# Fitting a nanobody to a mixed helical surface

When greasy side chains, polar amides and exposed backbone share one patch of protein, a binder must cover the first while making up for the water it strips from the others. That is the problem on this largely helical site of ejaculatory bulb-specific protein 3-like, from Nesoprosopis.

The target sequence: MRCYIVLLTLSLLACTYAQDRYSDRYDNIDILSILGNEQQRNEYYNCLMGMGPCVTEAQNYFKGIFPEMITTNCRKCTPRQNVYLFMVQNWYQRNQPERWTALVNRMNSIQQQSQPSGT

The starting nanobody: QVQLQESGGGLVQAGGSLRLSCAASGTIFSIYSFGWYRQAPGKERELVAGIARSGDTLYADSVKSRFTISRDNAKNTVYLQMNSLKPEDTAVYYCAARNPSLPNGFYWGQGTQVTVSS

Every structure here, and every verdict on binding, comes from computation rather than measurement. Numbering runs sequentially along each chain, with no antibody scheme. Replacements are always in the binder, and each candidate is made from the parent sequence, the best design so far.

## Tyr32Asp, Arg98Leu and Pro100Lys

The starting nanobody has no reliable pose, so the contacts of its Tyr32 in the CDR1 loop, and Arg98 and Pro100 in CDR3, are unknown. Do these replacements make the association less stable?

Yes, the predicted association is less stable. This candidate cannot be placed reliably either, leaving the loss unexplained.

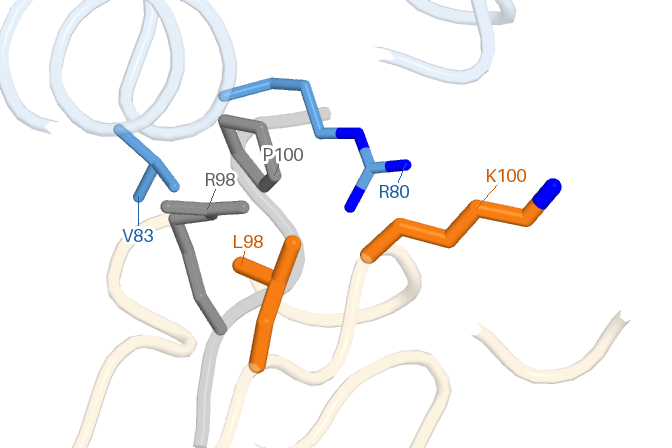
Arg98Leu and Pro100Lys near target Arg80 and Val83, with the old binder laid onto the new pose, old side chains gray, new ones orange and target residues blue. Throughout, dashed lines are the polar contacts of just the one model drawn; some don't hold up in repeat predictions, and the text doesn't count them.

## Ile31Ser and Phe106Tyr

Binder Ile31 in CDR1 and Phe106 in CDR3 also lack known partners. Is making both more polar a gain, a loss or neutral for binding?

A predicted loss. The pose remains uncertain, so contacts offer no explanation.

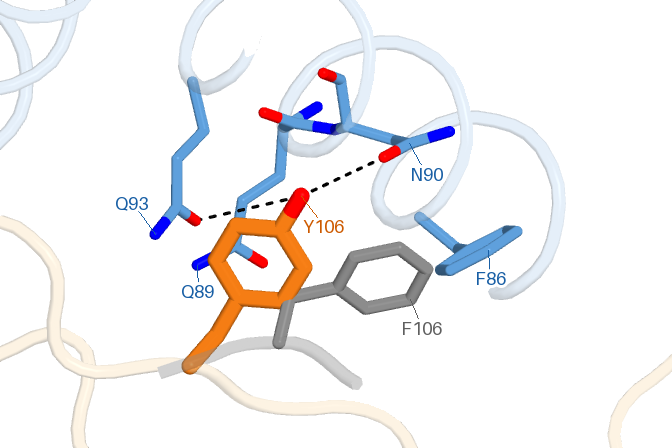
Phe106Tyr near target Phe86, Gln89, Asn90 and Gln93.

## Arg53Tyr, Leu58Phe and Arg98Leu

Binder Arg53 and Leu58 lie in CDR2 and, like Arg98, have no assignable contacts. Would ordering this candidate give me a better binder?

Yes, a better one by prediction, and it becomes the parent sequence. Binder Tyr53 rests against target Asn73, Phe58 covers target Asn82, Val83 and Phe86, and Leu98 meets target Phe86 and Gln89. Shedding charge and surrounding the target's aromatic ring with hydrocarbon plausibly helps, though no replacement is tested alone.

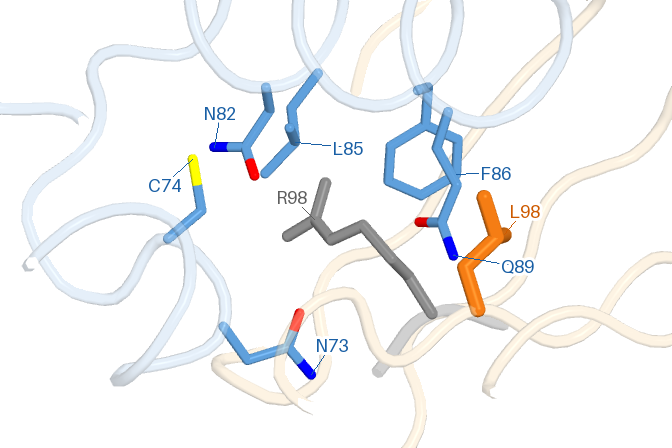
Arg98Leu near target Asn73, Leu85, Phe86 and Gln89.

## Gly35Glu, Ile51Met and Phe58Thr

Binder Gly35 and Ile51 only graze target Phe86, while Phe58 covers the patch around it. How does this candidate stack up against the parent sequence?

Far behind in predicted binding, with no dependable pose. Losing an aromatic ring and bringing a charge near a greasy surface could both contribute.

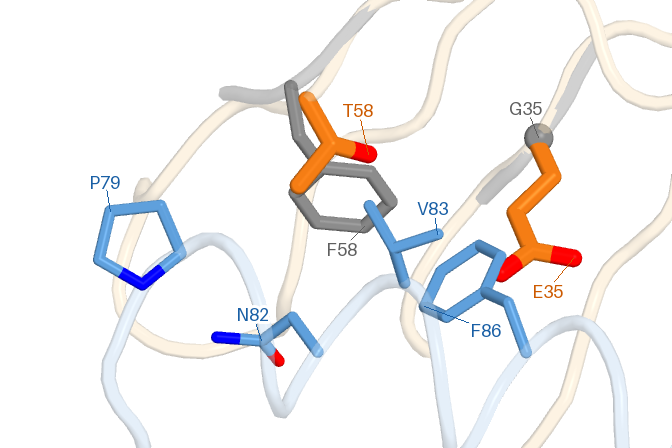
Phe58Thr and Gly35Glu laid onto the parent's pose, near target Asn82, Val83 and Phe86.

## Ser33Arg and Phe58Asp

Binder Ser33 in CDR1 and Phe58 both lie against target Phe86. What happens to predicted affinity when both become charged?

It falls sharply, and the pose becomes uncertain. Charged groups are costly to remove from water, and this patch probably offers little in return.

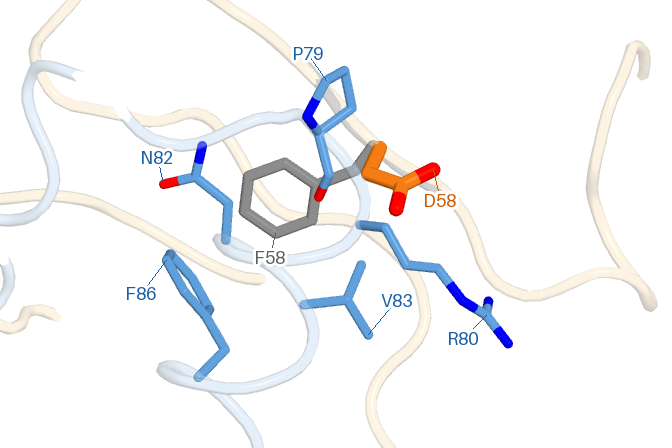
Phe58Asp laid onto the parent's pose, near target Asn82, Val83 and Phe86.

## Phe34Met and Leu98Phe

Binder Phe34 just brushes target Phe86, while Leu98 sits against target Phe86 and Gln89. Do these replacements destabilize the association?

Yes, the modelled association is much less stable, with no clear pose. Both new residues are hydrophobic, so shape may be the trouble, through crowding at position 98 or altered support beneath CDR1.

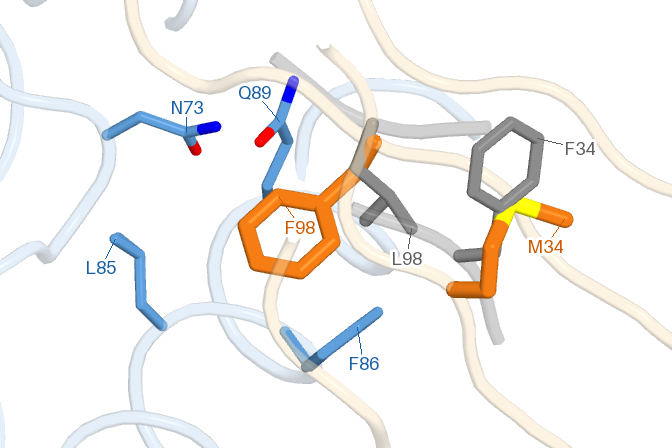
Leu98Phe and Phe34Met near target Leu85, Phe86 and Gln89.

## Ser33Thr and Gly35Tyr

Binder Ser33 touches target Phe86, which Gly35 scarcely reaches. Does enlarging both count as a gain, a loss or neutral?

A large loss in computed binding. No trustworthy pose emerges, perhaps because there is little spare room beside the target's ring.

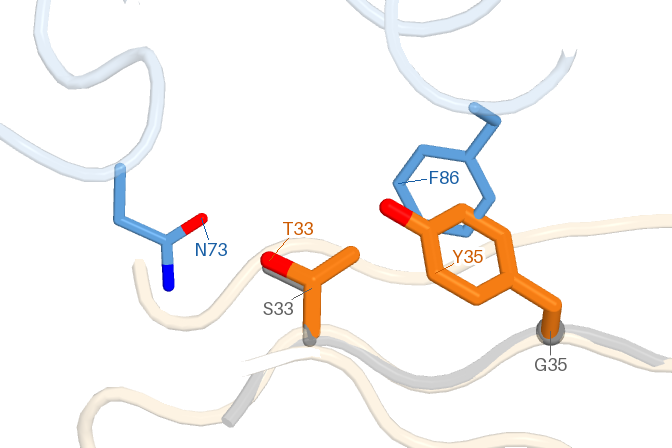
Ser33Thr and Gly35Tyr laid onto the parent's pose, near target Asn73 and Phe86.

## Gly50Ala and Asp56Pro

In CDR2, binder Gly50 skims target Phe86, and Asp56 forms a salt bridge with target Arg21. Would this candidate be a better binder to order?

No, it is expected to be worse, and its placement is unclear. Proline cannot keep the salt bridge and restricts the backbone, while alanine adds bulk, so either may matter.

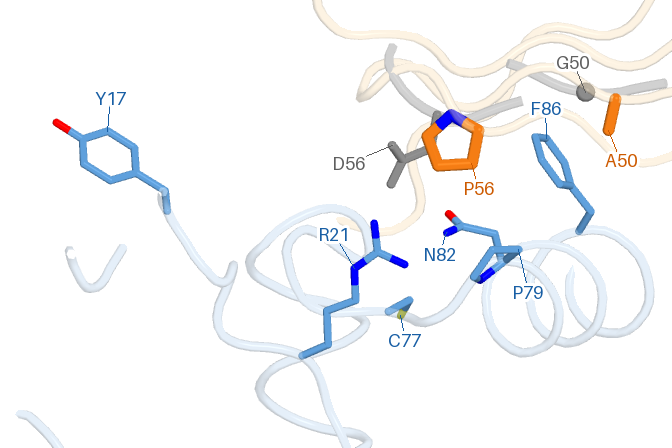
Asp56Pro and Gly50Ala near target Arg21, Pro79, Asn82 and Phe86.

## Leu98Thr and Asn99Leu

Binder Leu98 contacts target Phe86 and Gln89, whereas Asn99 hardly reaches target Asn73 and Gln89. Where does this candidate stand against the parent sequence?

Ahead in predicted binding, so both replacements carry forward. Binder Thr98 stays against target Phe86 and hydrogen-bonds to Gln89, and binder Leu99 settles on target Asn73.

Nearby, binder Pro100 gains contact with target Ile70 and Ser101 gains hydrogen bonds to target Asn73, while binder Ile31 and Gly105 lose backbone hydrogen bonds. The benefit may come from reseating CDR3 as a whole.

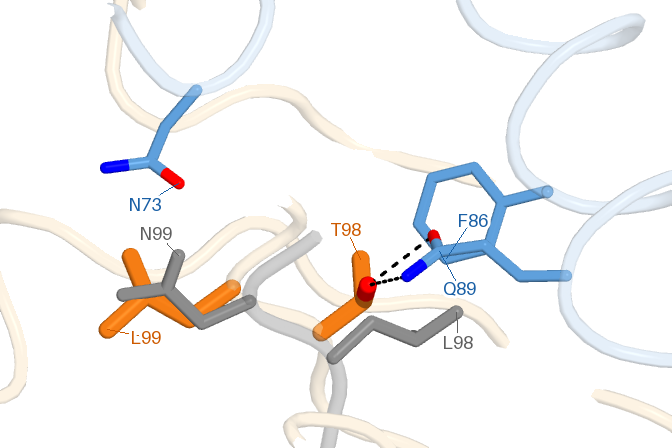
Leu98Thr and Asn99Leu near target Asn73, Phe86 and Gln89.

## Gly35His, Asp56Gln and Leu99Glu

Binder Gly35 borders target Phe86, Asp56 pairs with target Arg21, and Leu99 leans on target Asn73. How does predicted affinity respond to these replacements?

It drops steeply, leaving no reliable pose. Added bulk, a lost salt bridge and a charge in place of leucine are all possible causes.

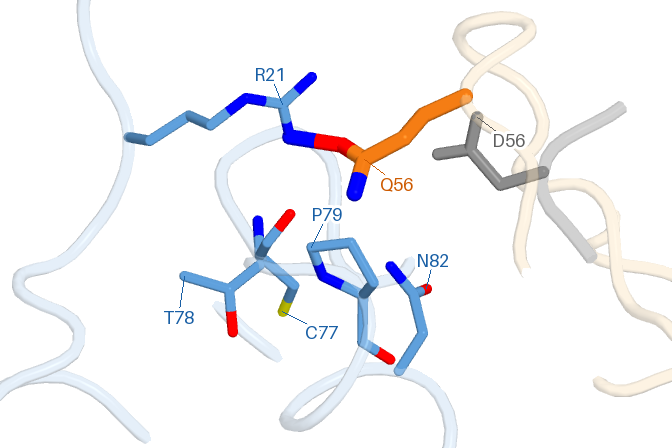
Asp56Gln near target Arg21, Pro79 and Asn82.

## Gly35Leu and Ser101Thr

Binder Gly35 lies at the fringe of target Phe86. Binder Ser101 touches target Thr71 and hydrogen-bonds to target Asn73 and the Ile70 backbone. Do these replacements weaken the association?

Yes, the computed association is far less stable, and the pose is unresolved. Glutamate, tyrosine, histidine and now leucine at binder position 35 all accompany large losses, suggesting a need for glycine, although each comes with other changes.

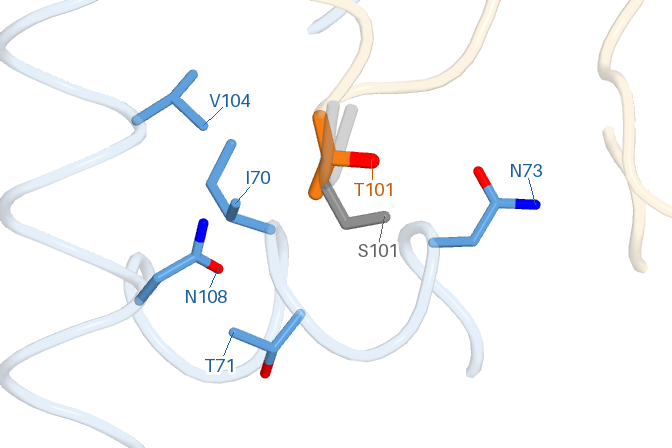
Ser101Thr near target Ile70, Thr71, Asn73 and Val104.

## Tyr53Arg, Thr98Arg and Ser101Thr

Binder Tyr53 now lies on target Arg75, Thr98 engages target Phe86 and Gln89, and Ser101 holds target Ile70, Thr71 and Asn73. Is this combination a gain, a loss or neutral?

A loss in predicted binding. Binder Arg53 hydrogen-bonds to the backbone of target Thr72, and Arg98 to target Asn73, Phe86 and Gln89. However, binder Thr101 trades serine's network for contact with target Val104, and binder Pro103 loses its packing. The new bonds apparently do not repay that disruption.

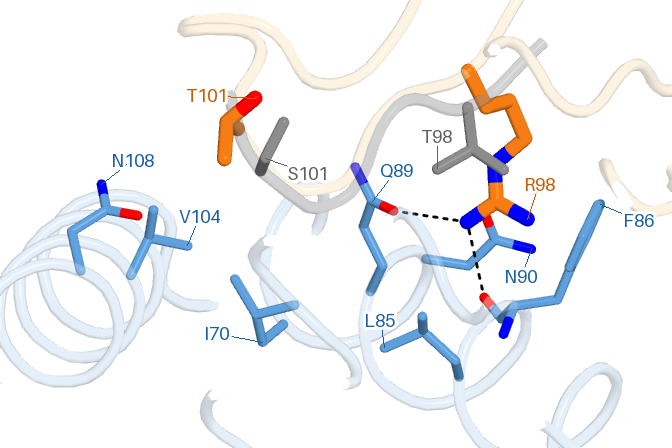
Ser101Thr and Thr98Arg near target Ile70, Phe86, Gln89 and Val104.

## Thr98Val and Pro100Tyr

Binder Thr98 touches target Phe86 and hydrogen-bonds to Gln89, while binder Pro100 nestles among target Ile70, Asn73, Leu85 and Gln89. Would ordering this candidate improve on what I have?

No, it is predicted to bind about equally, and the parent sequence stays. Binder Val98 keeps the ring contact without the hydrogen bond. Binder Tyr100 keeps proline's partners, adding target Cys74 and a backbone hydrogen bond to target Asn73. The effects may be small or may cancel.

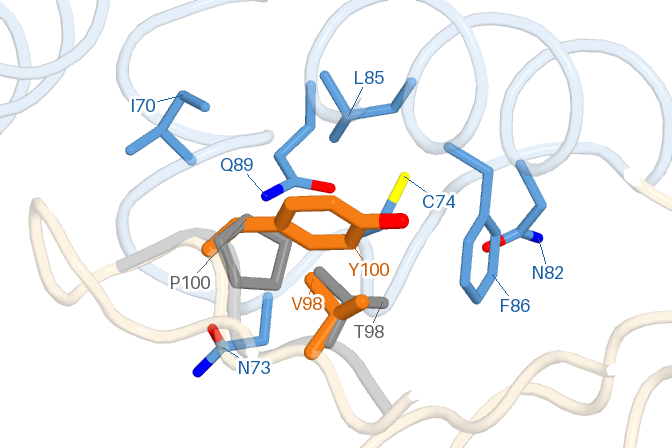
Pro100Tyr and Thr98Val near target Ile70, Asn73, Phe86 and Gln89.

## Tyr53Arg, Phe58Leu and Ser101Arg

Binder Tyr53 meets target Arg75, Phe58 spans target Asn82, Val83 and Phe86, and Ser101 bonds to target Ile70 and Asn73. How does this candidate compare with the parent sequence?

Far behind in modelled binding. Binder Arg53 shifts to target Asn73, Leu58 misses target Asn82, and Arg101 retains target Ile70 but loses the Asn73 bonds. Reduced coverage and lost polar pairing probably contribute.

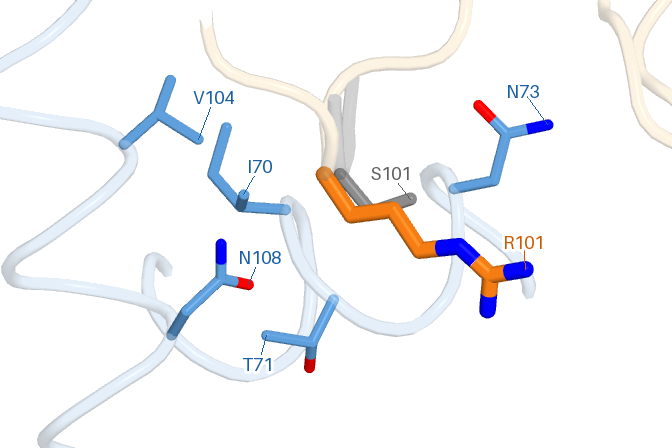
Ser101Arg near target Ile70, Thr71 and Asn73.

## Tyr53Gln and Thr98Leu

Binder Tyr53 rests on target Arg75, and Thr98 touches target Phe86 while hydrogen-bonding to Gln89. What do these replacements do to predicted affinity?

It rises greatly, making this the parent sequence. Binder Gln53 hydrogen-bonds to the backbone of target Asn73 and Cys74, and Leu98 lies against target Phe86 and Gln89. The binder's framework gains contacts too: Tyr37 hydrogen-bonds to target Asn90 and touches target Arg94, to which the backbone of binder Arg45 also bonds.

An amide suited to exposed backbone, together with a broader footprint, may outweigh the lost contacts, including the salt bridge to target Arg21.

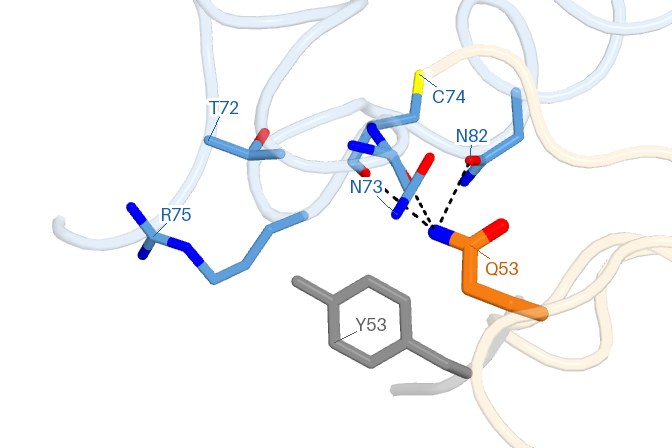
Tyr53Gln near target Asn73, Cys74 and Arg75.

## Gln53Arg and Leu98Arg

Binder Gln53 holds the target's loop backbone, and Leu98 covers target Phe86 and Gln89. Does arginine at both positions make the association less stable?

Yes, much less stable in the prediction. Binder Arg53 only grazes target Asn73. Binder Arg98 hydrogen-bonds to target Asn73 and Asn82, and the salt bridge to target Arg21 returns, but framework packing against target Met87, Asn90 and Arg94 is lost. The added polar contacts seem a poor exchange.

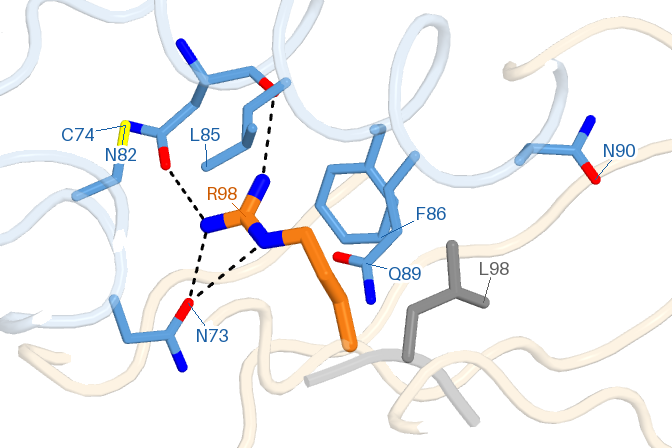
Leu98Arg near target Asn73, Asn82, Leu85 and Phe86.

## Phe34Tyr and Leu98Ile

Binder Phe34 makes marginal contact with target Phe86, and Leu98 reaches both that ring and target Gln89. Are these conservative replacements a gain, a loss or neutral?

A large predicted loss. Binder Tyr34 remains marginal, Ile98 misses target Gln89, and Tyr37 lets go of target Asn90 and Arg94. Isoleucine's shape or the added hydroxyl may shift the binder. Branching near the backbone is not clearly to blame, since threonine and valine are tolerated at position 98 in earlier candidates.

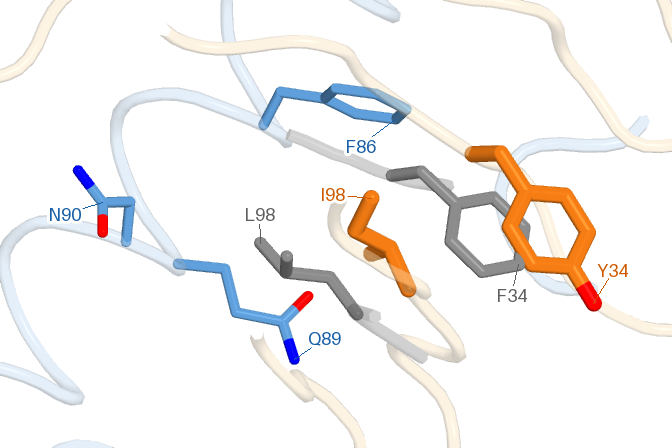
Leu98Ile and Phe34Tyr near target Phe86, Gln89 and Asn90.

## Pro100Thr and Pro103Gln

Binder Pro100 fits against target Asn73, Leu85 and Gln89, and Pro103 against target Thr101 and Val104. Would I get a better binder by ordering this candidate?

No, a far worse one is expected. Binder Thr100 hydrogen-bonds to target Ile70 and Asn73, and Gln103 to target Gln93 and Asn105, yet binder Ser101 loses its bonds to target Asn73. The prolines may help shape CDR3, although the earlier tolerance of Tyr100 suggests proline is not essential at that position.

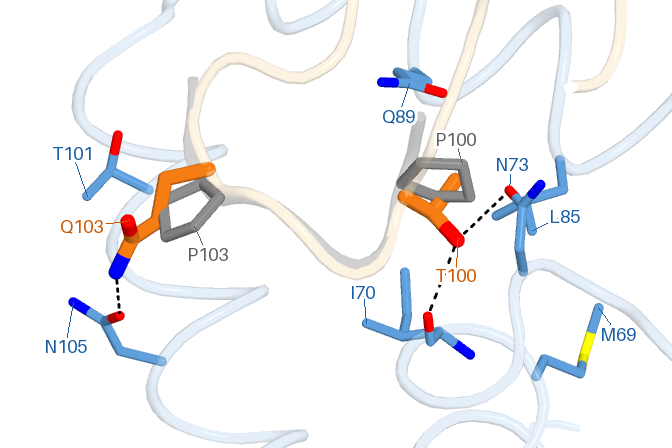
Pro100Thr and Pro103Gln near target Ile70, Asn73, Thr101 and Asn105.

## What does this target want from a binder?

The best design overall carries Arg53Gln, Leu58Phe, Arg98Leu and Asn99Leu. It has a confidently modelled interface and is predicted to bind far better than the start.

Its sequence: QVQLQESGGGLVQAGGSLRLSCAASGTIFSIYSFGWYRQAPGKERELVAGIAQSGDTFYADSVKSRFTISRDNAKNTVYLQMNSLKPEDTAVYYCAALLPSLPNGFYWGQGTQVTVSS

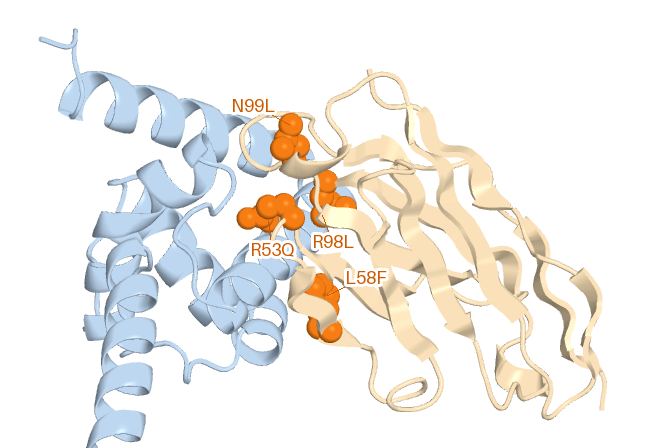
The whole final complex, with the target pale blue, the binder pale orange and side chains that differ from the start as orange spheres.

The predictions favor a close, mostly hydrophobic collar around target Phe86, built from binder Phe58, Leu98, Leu47 and a small Ser33, with glycine at position 35. Around target Asn73 they favor neutral hydrogen-bonding side chains, binder Gln53 and Ser101, supported by packing from Leu99 and Pro100. Binder Tyr37, Pro103 and Phe106 extend the interface along the target's helices.

Because replacements come in groups, individual roles remain inferences. Still, the predictions argue against bulk at binder position 35, arginine at 53 or 98, smaller or charged residues at 58, and changes that pull Ser101 away from target Asn73. They favor preserving the overall fit above adding hydrogen bonds at its expense.